# Designing a minibinder for a trehalose utilization protein

The target is a trehalose utilization protein from the Terrabacteria group.

Target sequence: MCLQGMGLIVLHSGHFSKIFKSLMGTSCDLKWRESDDKERLWVVDPTHPITESLPSYIELTQEEMYGEHFDIPTPDETIFISWFEGGEVFRSGVTYKRGKGKVFYFRPGHESYPTYYHPQIQQVIKNGVNWARPIETPTPEYGNARPLETIKKK

Starting binder sequence: QSSPYYVYIIINDDDDDDDDDDEEKVLLLYDGRVFAAILKGGRLYYTDVVDPNAAAILPILRDLLQ

The predicted pose of the binder on its target:
Amino acid sequence: MCLQGMGLIVLHSGHFSKIFKSLMGTSCDLKWRESDDKERLWVVDPTHPITESLPSYIELTQEEMYGEHFDIPTPDETIFISWFEGGEVFRSGVTYKRGKGKVFYFRPGHESYPTYYHPQIQQVIKNGVNWARPIETPTPEYGNARPLETIKKK
Amino acid sequence: QSSPYYVYIIINDDDDDDDDDDEEKVLLLYDGRVFAAILKGGRLYYTDVVDPNAAAILPILRDLLQ
Repeated sequence: MCLQGMGLIVLHSGHFSKIFKSLMGTSCDLKWRESDDKERLWVVDPTHPITESLPSYIELTQEEMYGEHFDIPTPDETIFISWFEGGEVFRSGVTYKRGKGKVFYFRPGHESYPTYYHPQIQQVIKNGVNWARPIETPTPEYGNARPLETIKKK
Repeated sequence: QSSPYYVYIIINDDDDDDDDDDEEKVLLLYDGRVFAAILKGGRLYYTDVVDPNAAAILPILRDLLQ
């Protein structure tokens, strides 16, 4: 259950997954509508690695609408915000960092639409994988410390 | 000389099957390879059966890991 240096990408309806709800500690509930609504995903953090090679927004001609409020804890980073036909908005790309573990939730992907064949959606998924890869880092030292340099004393 | 690392992708948890069935479809990226699996009861069960959403992204994941 603990993400000890592993990356986790959660797509679309995975917001209700047991793993995601357990990591969030909230209901992860939201509102939704299946009406073939147009979605525009706006890149709101263009300096983030997940946004590499993306335009200012991605437009999907048909998708399932997810709308705020999304019952998740405050994200560490918000990467995408969607607008949907009907006026709803949604935090469609958010990240969480938990020690060495990284979590990226990405909203698009209702199975009735060819969303995962869309080149820009595929680019987000690739960027997400690269961002979420574990990084080998030293374990911090605590307690009684050894000197970082040679010490001269009387 | 191995430097394995893991990325899990939860693709689809939206099916009409029994609610008591704690199954989640995942792709596991490890050691330059991509595995399809079902996560159930905290255990991974590898599978050759890949749903359509997984099939759409498997090629790009394999290319990424090369």

Every structure and binding outcome here is a computed prediction, not a laboratory measurement.

## The binder's helix

How would you describe the impact of P52R on binding? Positive, by prediction. The binder's helix residue P52 only grazes target Y117, whereas arginine hydrogen-bonds to the backbone of target E111, plausibly helping because proline has no hydrogen-bond donor. Binder I11 also settles against target L11 and Y116. This design becomes the incumbent, the one each round builds on until another beats it.

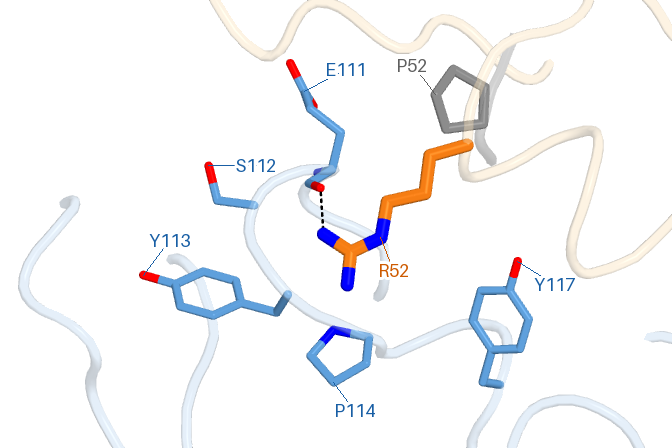
P52R near target E111 and Y117, with the old side chain gray, the new one orange and target residues blue. The close-ups each come from a single predicted structure, whose polar contacts are dashed; only those that persist from model to model count as bonds in the text.

Does L64A reduce binding to the target? Yes, predicted binding falls sharply. Binder L64 rests against K126, V129 and N130 on a target helix, which alanine scarcely reaches. Losing that hydrophobic cover probably matters here, despite a new salt bridge between binder D63 and target K126. The incumbent stays.

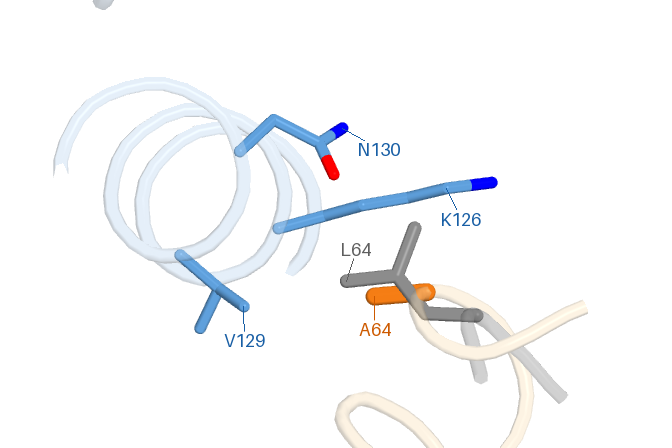
L64A beside target K126, V129 and N130.

## The binder's first and second strands

With I10M, would the binder hold the target more firmly? No, less firmly, the prediction says. Binder I10 pairs its backbone with target I9 and L11, while its side chain meets target L8, V10, S17 and I19. Methionine keeps the pairing but loses S17, suggesting that a long, flexible chain fits less neatly than a compact, branched one. The edit is dropped.

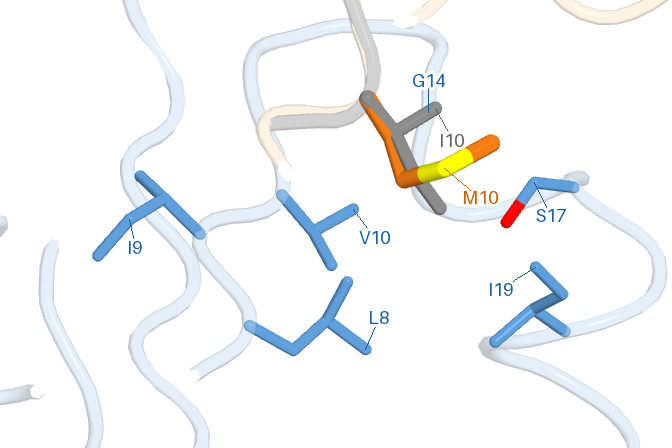
I10M among target L8, V10, S17 and I19.

With E24K, does the binder become less sticky toward the target? Yes, it is predicted to be much less sticky. Binder E24, on the second strand, lies against target S17 and hydrogen-bonds to the backbone of target K18. Lysine keeps the first contact but loses the bond, and its positive charge may be unwelcome near K18. Binder I10 also parts from target S17 and I19. E24 stays.

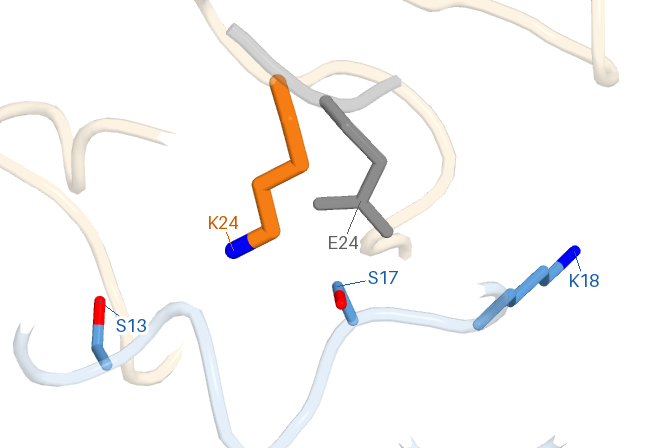
E24K near target S13, S17 and K18.

What is your verdict on Y6L: a help, a hindrance, or neither? Neither, really, for computed binding. On the binder's first strand, leucine touches target M6 and pairs its backbone with target G7, just as tyrosine does. The aromatic ring seems dispensable, but the incumbent is unchanged.

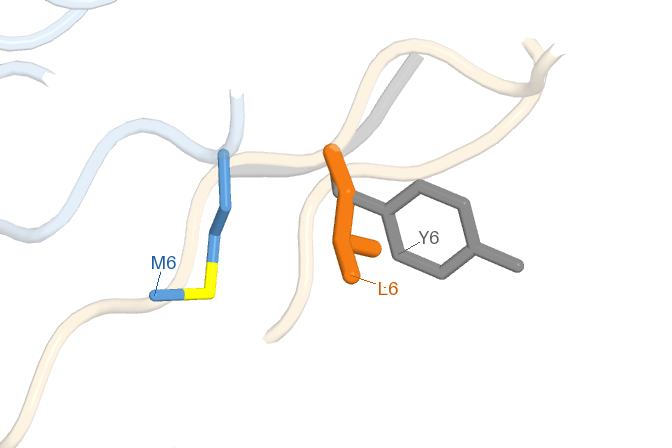
Y6L beside target M6.

What impact would you expect I10F to have on binding? Negative, most likely. Phenylalanine preserves the strand pairing and the contacts with target L8 and I19, but gives up target V10 and S17. As with methionine, a larger hydrophobic group appears to be the wrong shape for this spot, and it is discarded.

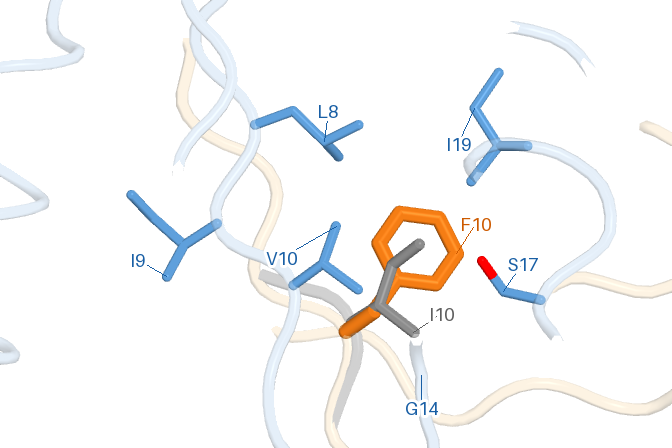
I10F among target L8, V10, S17 and I19.

Does E24R weaken binding? Yes, the predicted loss is large. Arginine still touches target S17, but bonds to the backbone of target S13 instead of K18, and binder I10 again loses target S17 and I19. Both positive replacements suggest that this site prefers a hydrogen-bond acceptor such as glutamate. The incumbent stands.

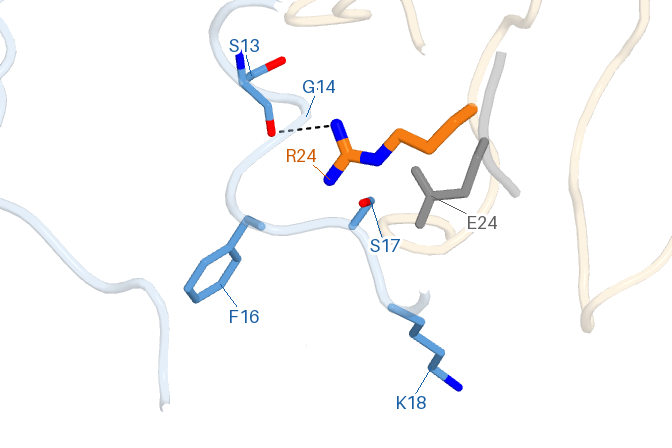
E24R near target S13, S17 and K18.

## Strands, loops and helix together

Given Y8K/D14Y/A56P/L64Y, would the binder grip more firmly? No, its modelled grip is far weaker. Binder K8 keeps the strand pairing, Y14 exchanges a like-charge encounter with target E111 for contacts with target S13 and F16, and Y64 adds hydrogen bonds to target N130 and R133. Binder P56 still meets target Y116 and Y117, but R52 loses its bond to target E111. Proline may disturb the helix, though this round isolates no cause. None of the edits is kept.

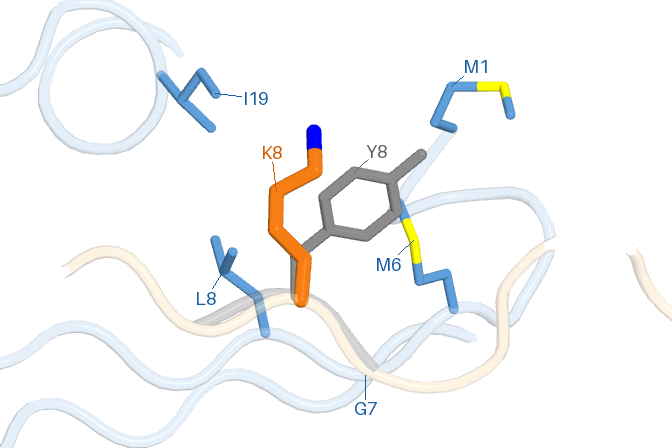
Y8K near target M6, G7 and L8.

Does Y6H/E24N/N53H/L64W make the binder less sticky? Yes, far less, by prediction. Binder H6 loses target M6, N24 loses the bond to the backbone of target K18, and H53, in the helix, loses the bond to the backbone of target G109. Binder W64 touches the same residues as leucine. The missing hydrogen bonds are plausible causes, but their effects cannot be separated. The incumbent remains.

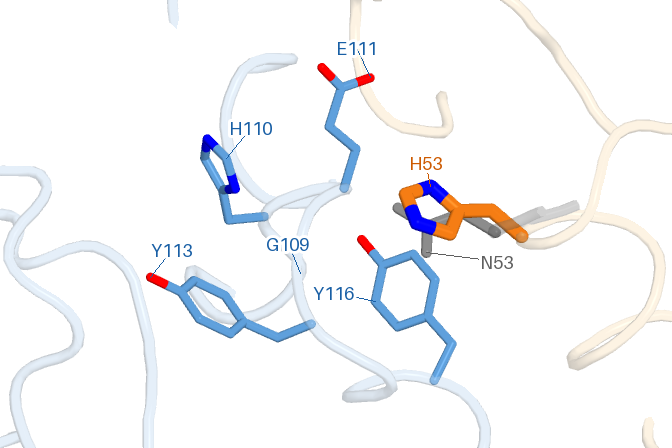
N53H beside target G109, E111 and Y116.

Would you call Q1G/V7D/Y8V/I57V a help, a hindrance, or neither? A major hindrance to predicted binding. Binder Y8 pairs its backbone with target G7 and I9; valine loses that pairing, while D7 bonds to target G7 and gives up V7's contact with target I9. The strand may have shifted to accommodate a charge in a hydrophobic place. Binder position 1 has no lasting contact either way, and V57 retains target Y116. The set is dropped.

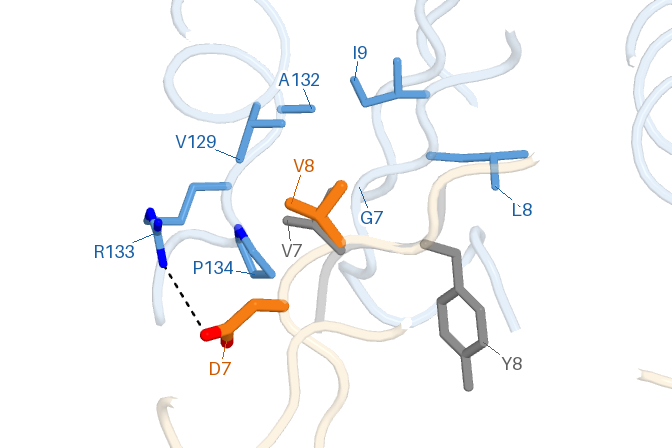
Y8V and V7D near target G7, I9, V129 and R133.

How would you rate the effect of Y6W/V7Y/Y8M/L64E on binding? Strongly negative, most likely. Binder W6 and M8 preserve the pairing, while Y7 leaves target I9 for a patch including V129, A132 and R133. Binder E64 trades target V129 and N130 for a salt bridge with R133. Crowding at position 7 or charge at 64 could be responsible, but the contacts do not settle it. Nothing carries forward.

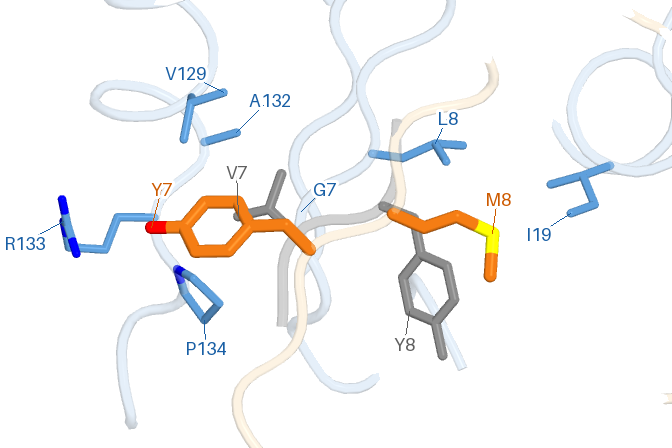
V7Y and Y8M near target G7, L8, V129 and R133.

Does Y6D/I10V/D13V/L64A reduce binding to the target? No, it increases predicted binding. At the end of the binder's first strand, D13 only skims the similarly charged target E111; valine instead nestles against target S13, G14, F16 and S17, with a backbone hydrogen bond to S13. Binder D6 and V10 keep their backbone pairing, though D6 swaps target M6 for P134 and V10 loses target L8, V10 and I19. Binder A64 touches target K126 and makes a backbone hydrogen bond to R133.

The new V13 contacts are a tempting explanation, but no round tests that edit alone. Since L64A by itself fares badly, its cost seems to be offset or altered by its companions. All four edits join P52R in the new incumbent.

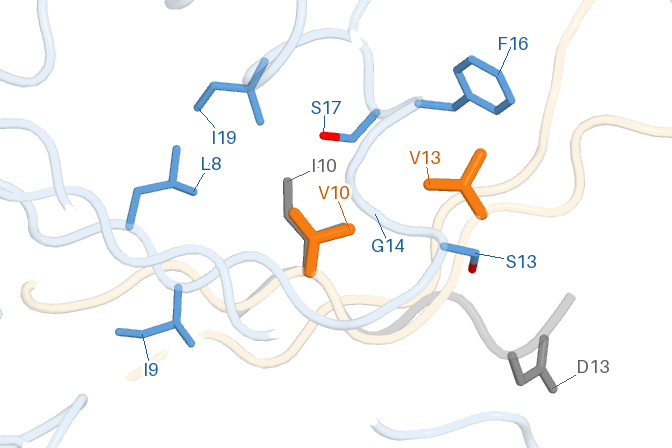
I10V and D13V near target I9, S13, G14, F16 and S17.

Would Y5A/I11M/A56P/D63Q give a firmer hold? No, a looser one is predicted. Binder A5 retains target M6, and M11 engages target L11, S13, G14 and Y116 more closely than isoleucine does. In the helix, P56 keeps alanine's contacts, while Q63 reduces the salt bridge with target K126 to a hydrogen bond. Lost charge attraction or strain from proline may outweigh the gains. The incumbent holds.

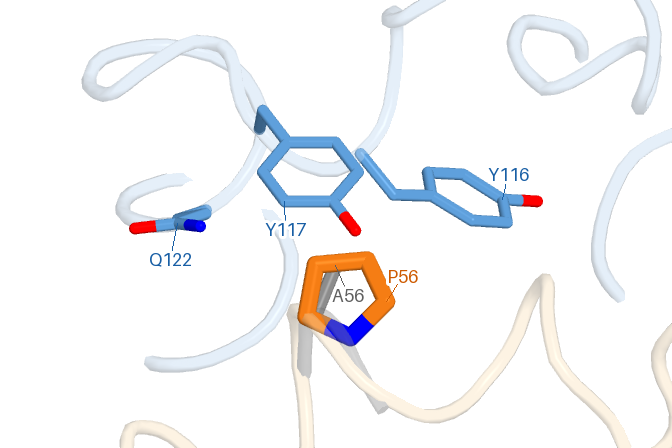
A56P beside target Y116, Y117 and Q122.

With Q1Y/Y5F/D15Y/A56E, is the binder less sticky? Yes, much less, as modelled. Binder Y1 loses a backbone hydrogen bond to target Q4, F5 retains target M6, and Y15, in a loop, gains target S13, F16 and Y66. Binder E56 loses the backbone bond to target Q122 and puts a charge against target Y116 and Y117, which may suit those rings poorly. No single edit can be blamed, and all are discarded.

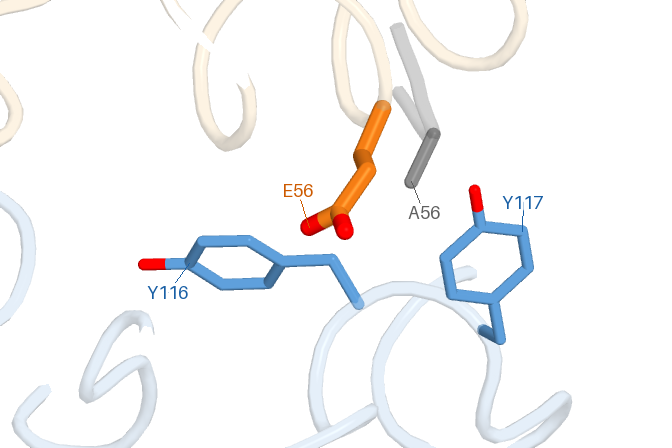
A56E beside target Y116 and Y117.

Is D15N/E24M/A55P/I60V a help, a hindrance, or neither? A severe hindrance, the prediction says. Binder positions 15 and 55 remain on the fringe, and V60 still meets target Q122 and K126. Binder M24 touches target S17 and I19 but loses the bond to the K18 backbone. That echoes every other replacement of E24, making it the leading suspect, though unproven. The set is not kept.

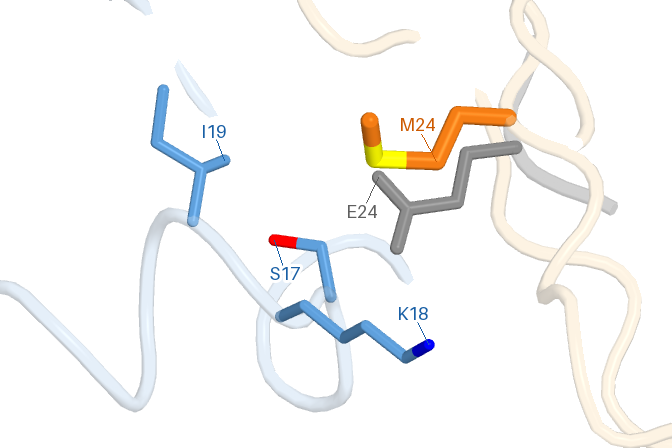
E24M near target S17, K18 and I19.

## Polar contacts with the target's loops

How would you describe the impact of S2D on binding? Negligible, most likely. S2, in the binder's opening loop, makes a backbone hydrogen bond to target Q4, which aspartate merely brushes. A bond on a presumably flexible tail may be worth little. The incumbent keeps serine.

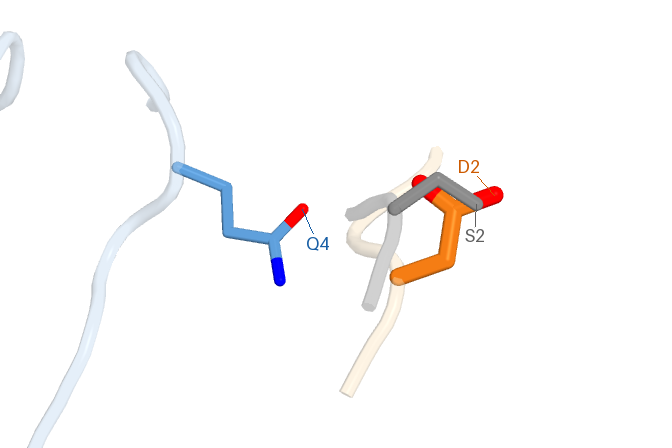
S2D beside target Q4.

Does N12Q reduce binding? No, predicted binding holds about level. Binder N12, on the first strand, hydrogen-bonds to target S13, while the longer glutamine makes only glancing contact with target S13 and E111. That bond appears expendable, perhaps because binder V13 also holds S13. The incumbent is unchanged.

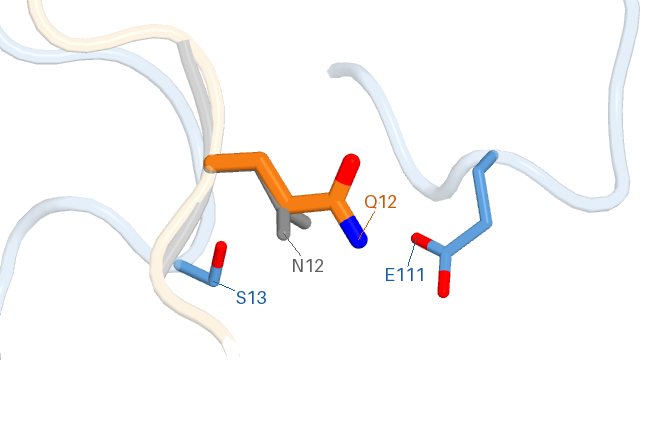
N12Q near target S13 and E111.

With N53Y, would the binder hold on more firmly? No, it is expected to hold less firmly. The binder's helix residue N53 hydrogen-bonds to the backbone of target G109 and leans on target Y116. Tyrosine lies against target E111 and Y116 but loses the bond, as histidine does, suggesting that a small amide suits this loop better than a ring. N53 stays.

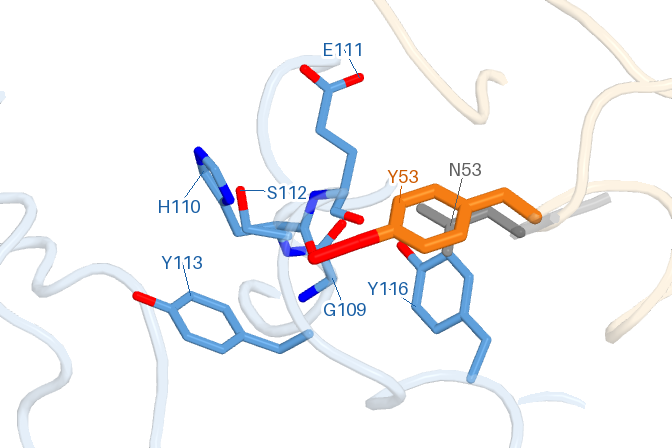
N53Y beside target G109, E111 and Y116.

## The whole interface

The best design overall carries Y6D/I10V/D13V/P52R/L64A. It is predicted to bind far better than the start, with a confidently modelled interface.

Final binder sequence: QSSPYDVYIVINVDDDDDDDDDEEKVLLLYDGRVFAAILKGGRLYYTDVVDRNAAAILPILRDALQ

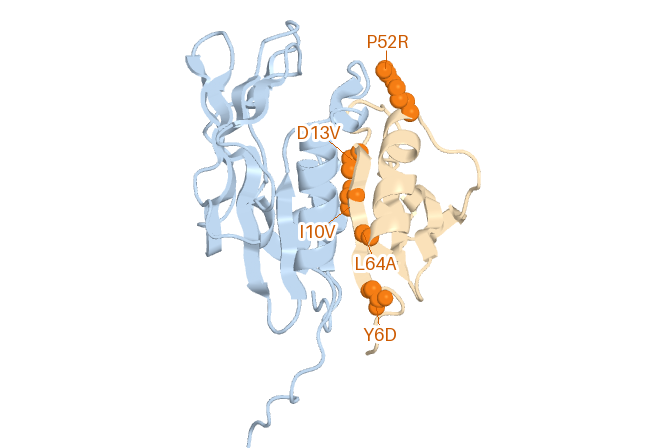
The final complex, with the target pale blue, the binder pale orange and the side chains that differ from the start as orange spheres.

The predictions favor a binder strand whose backbone at positions 6, 8 and 10 pairs with target G7, I9 and L11. Binder position 6 accepts quite different side chains, whereas position 10 appears to prefer compact, branched isoleucine or valine over methionine or phenylalanine. The best design also keeps hydrophobic V7, Y8 and I9, and places V13 against the target stretch from S13 to S17, although the evidence for these is less direct.

Around that strand, the predictions favor side chains that bond to the target's backbone: binder E24 to target K18, R52 to E111, and N53 to G109. Along the binder's helix, small A56 and hydrophobic I57 and I60 cover target Y116, Y117, Q122 and K126, while binder D63 complements the charge of K126. Position 64 depends on context, with alanine succeeding only alongside strand edits.

The clearest things to avoid are a positive charge at binder position 24, extra bulk at 10 and a ring at 53. Aspartate at 7 and proline or glutamate at 56 are also suspect, though they appear only in combined edits. Across these predictions, a close fit that preserves the central hydrogen bonds tends to serve better than a bigger side chain that simply touches more of the target.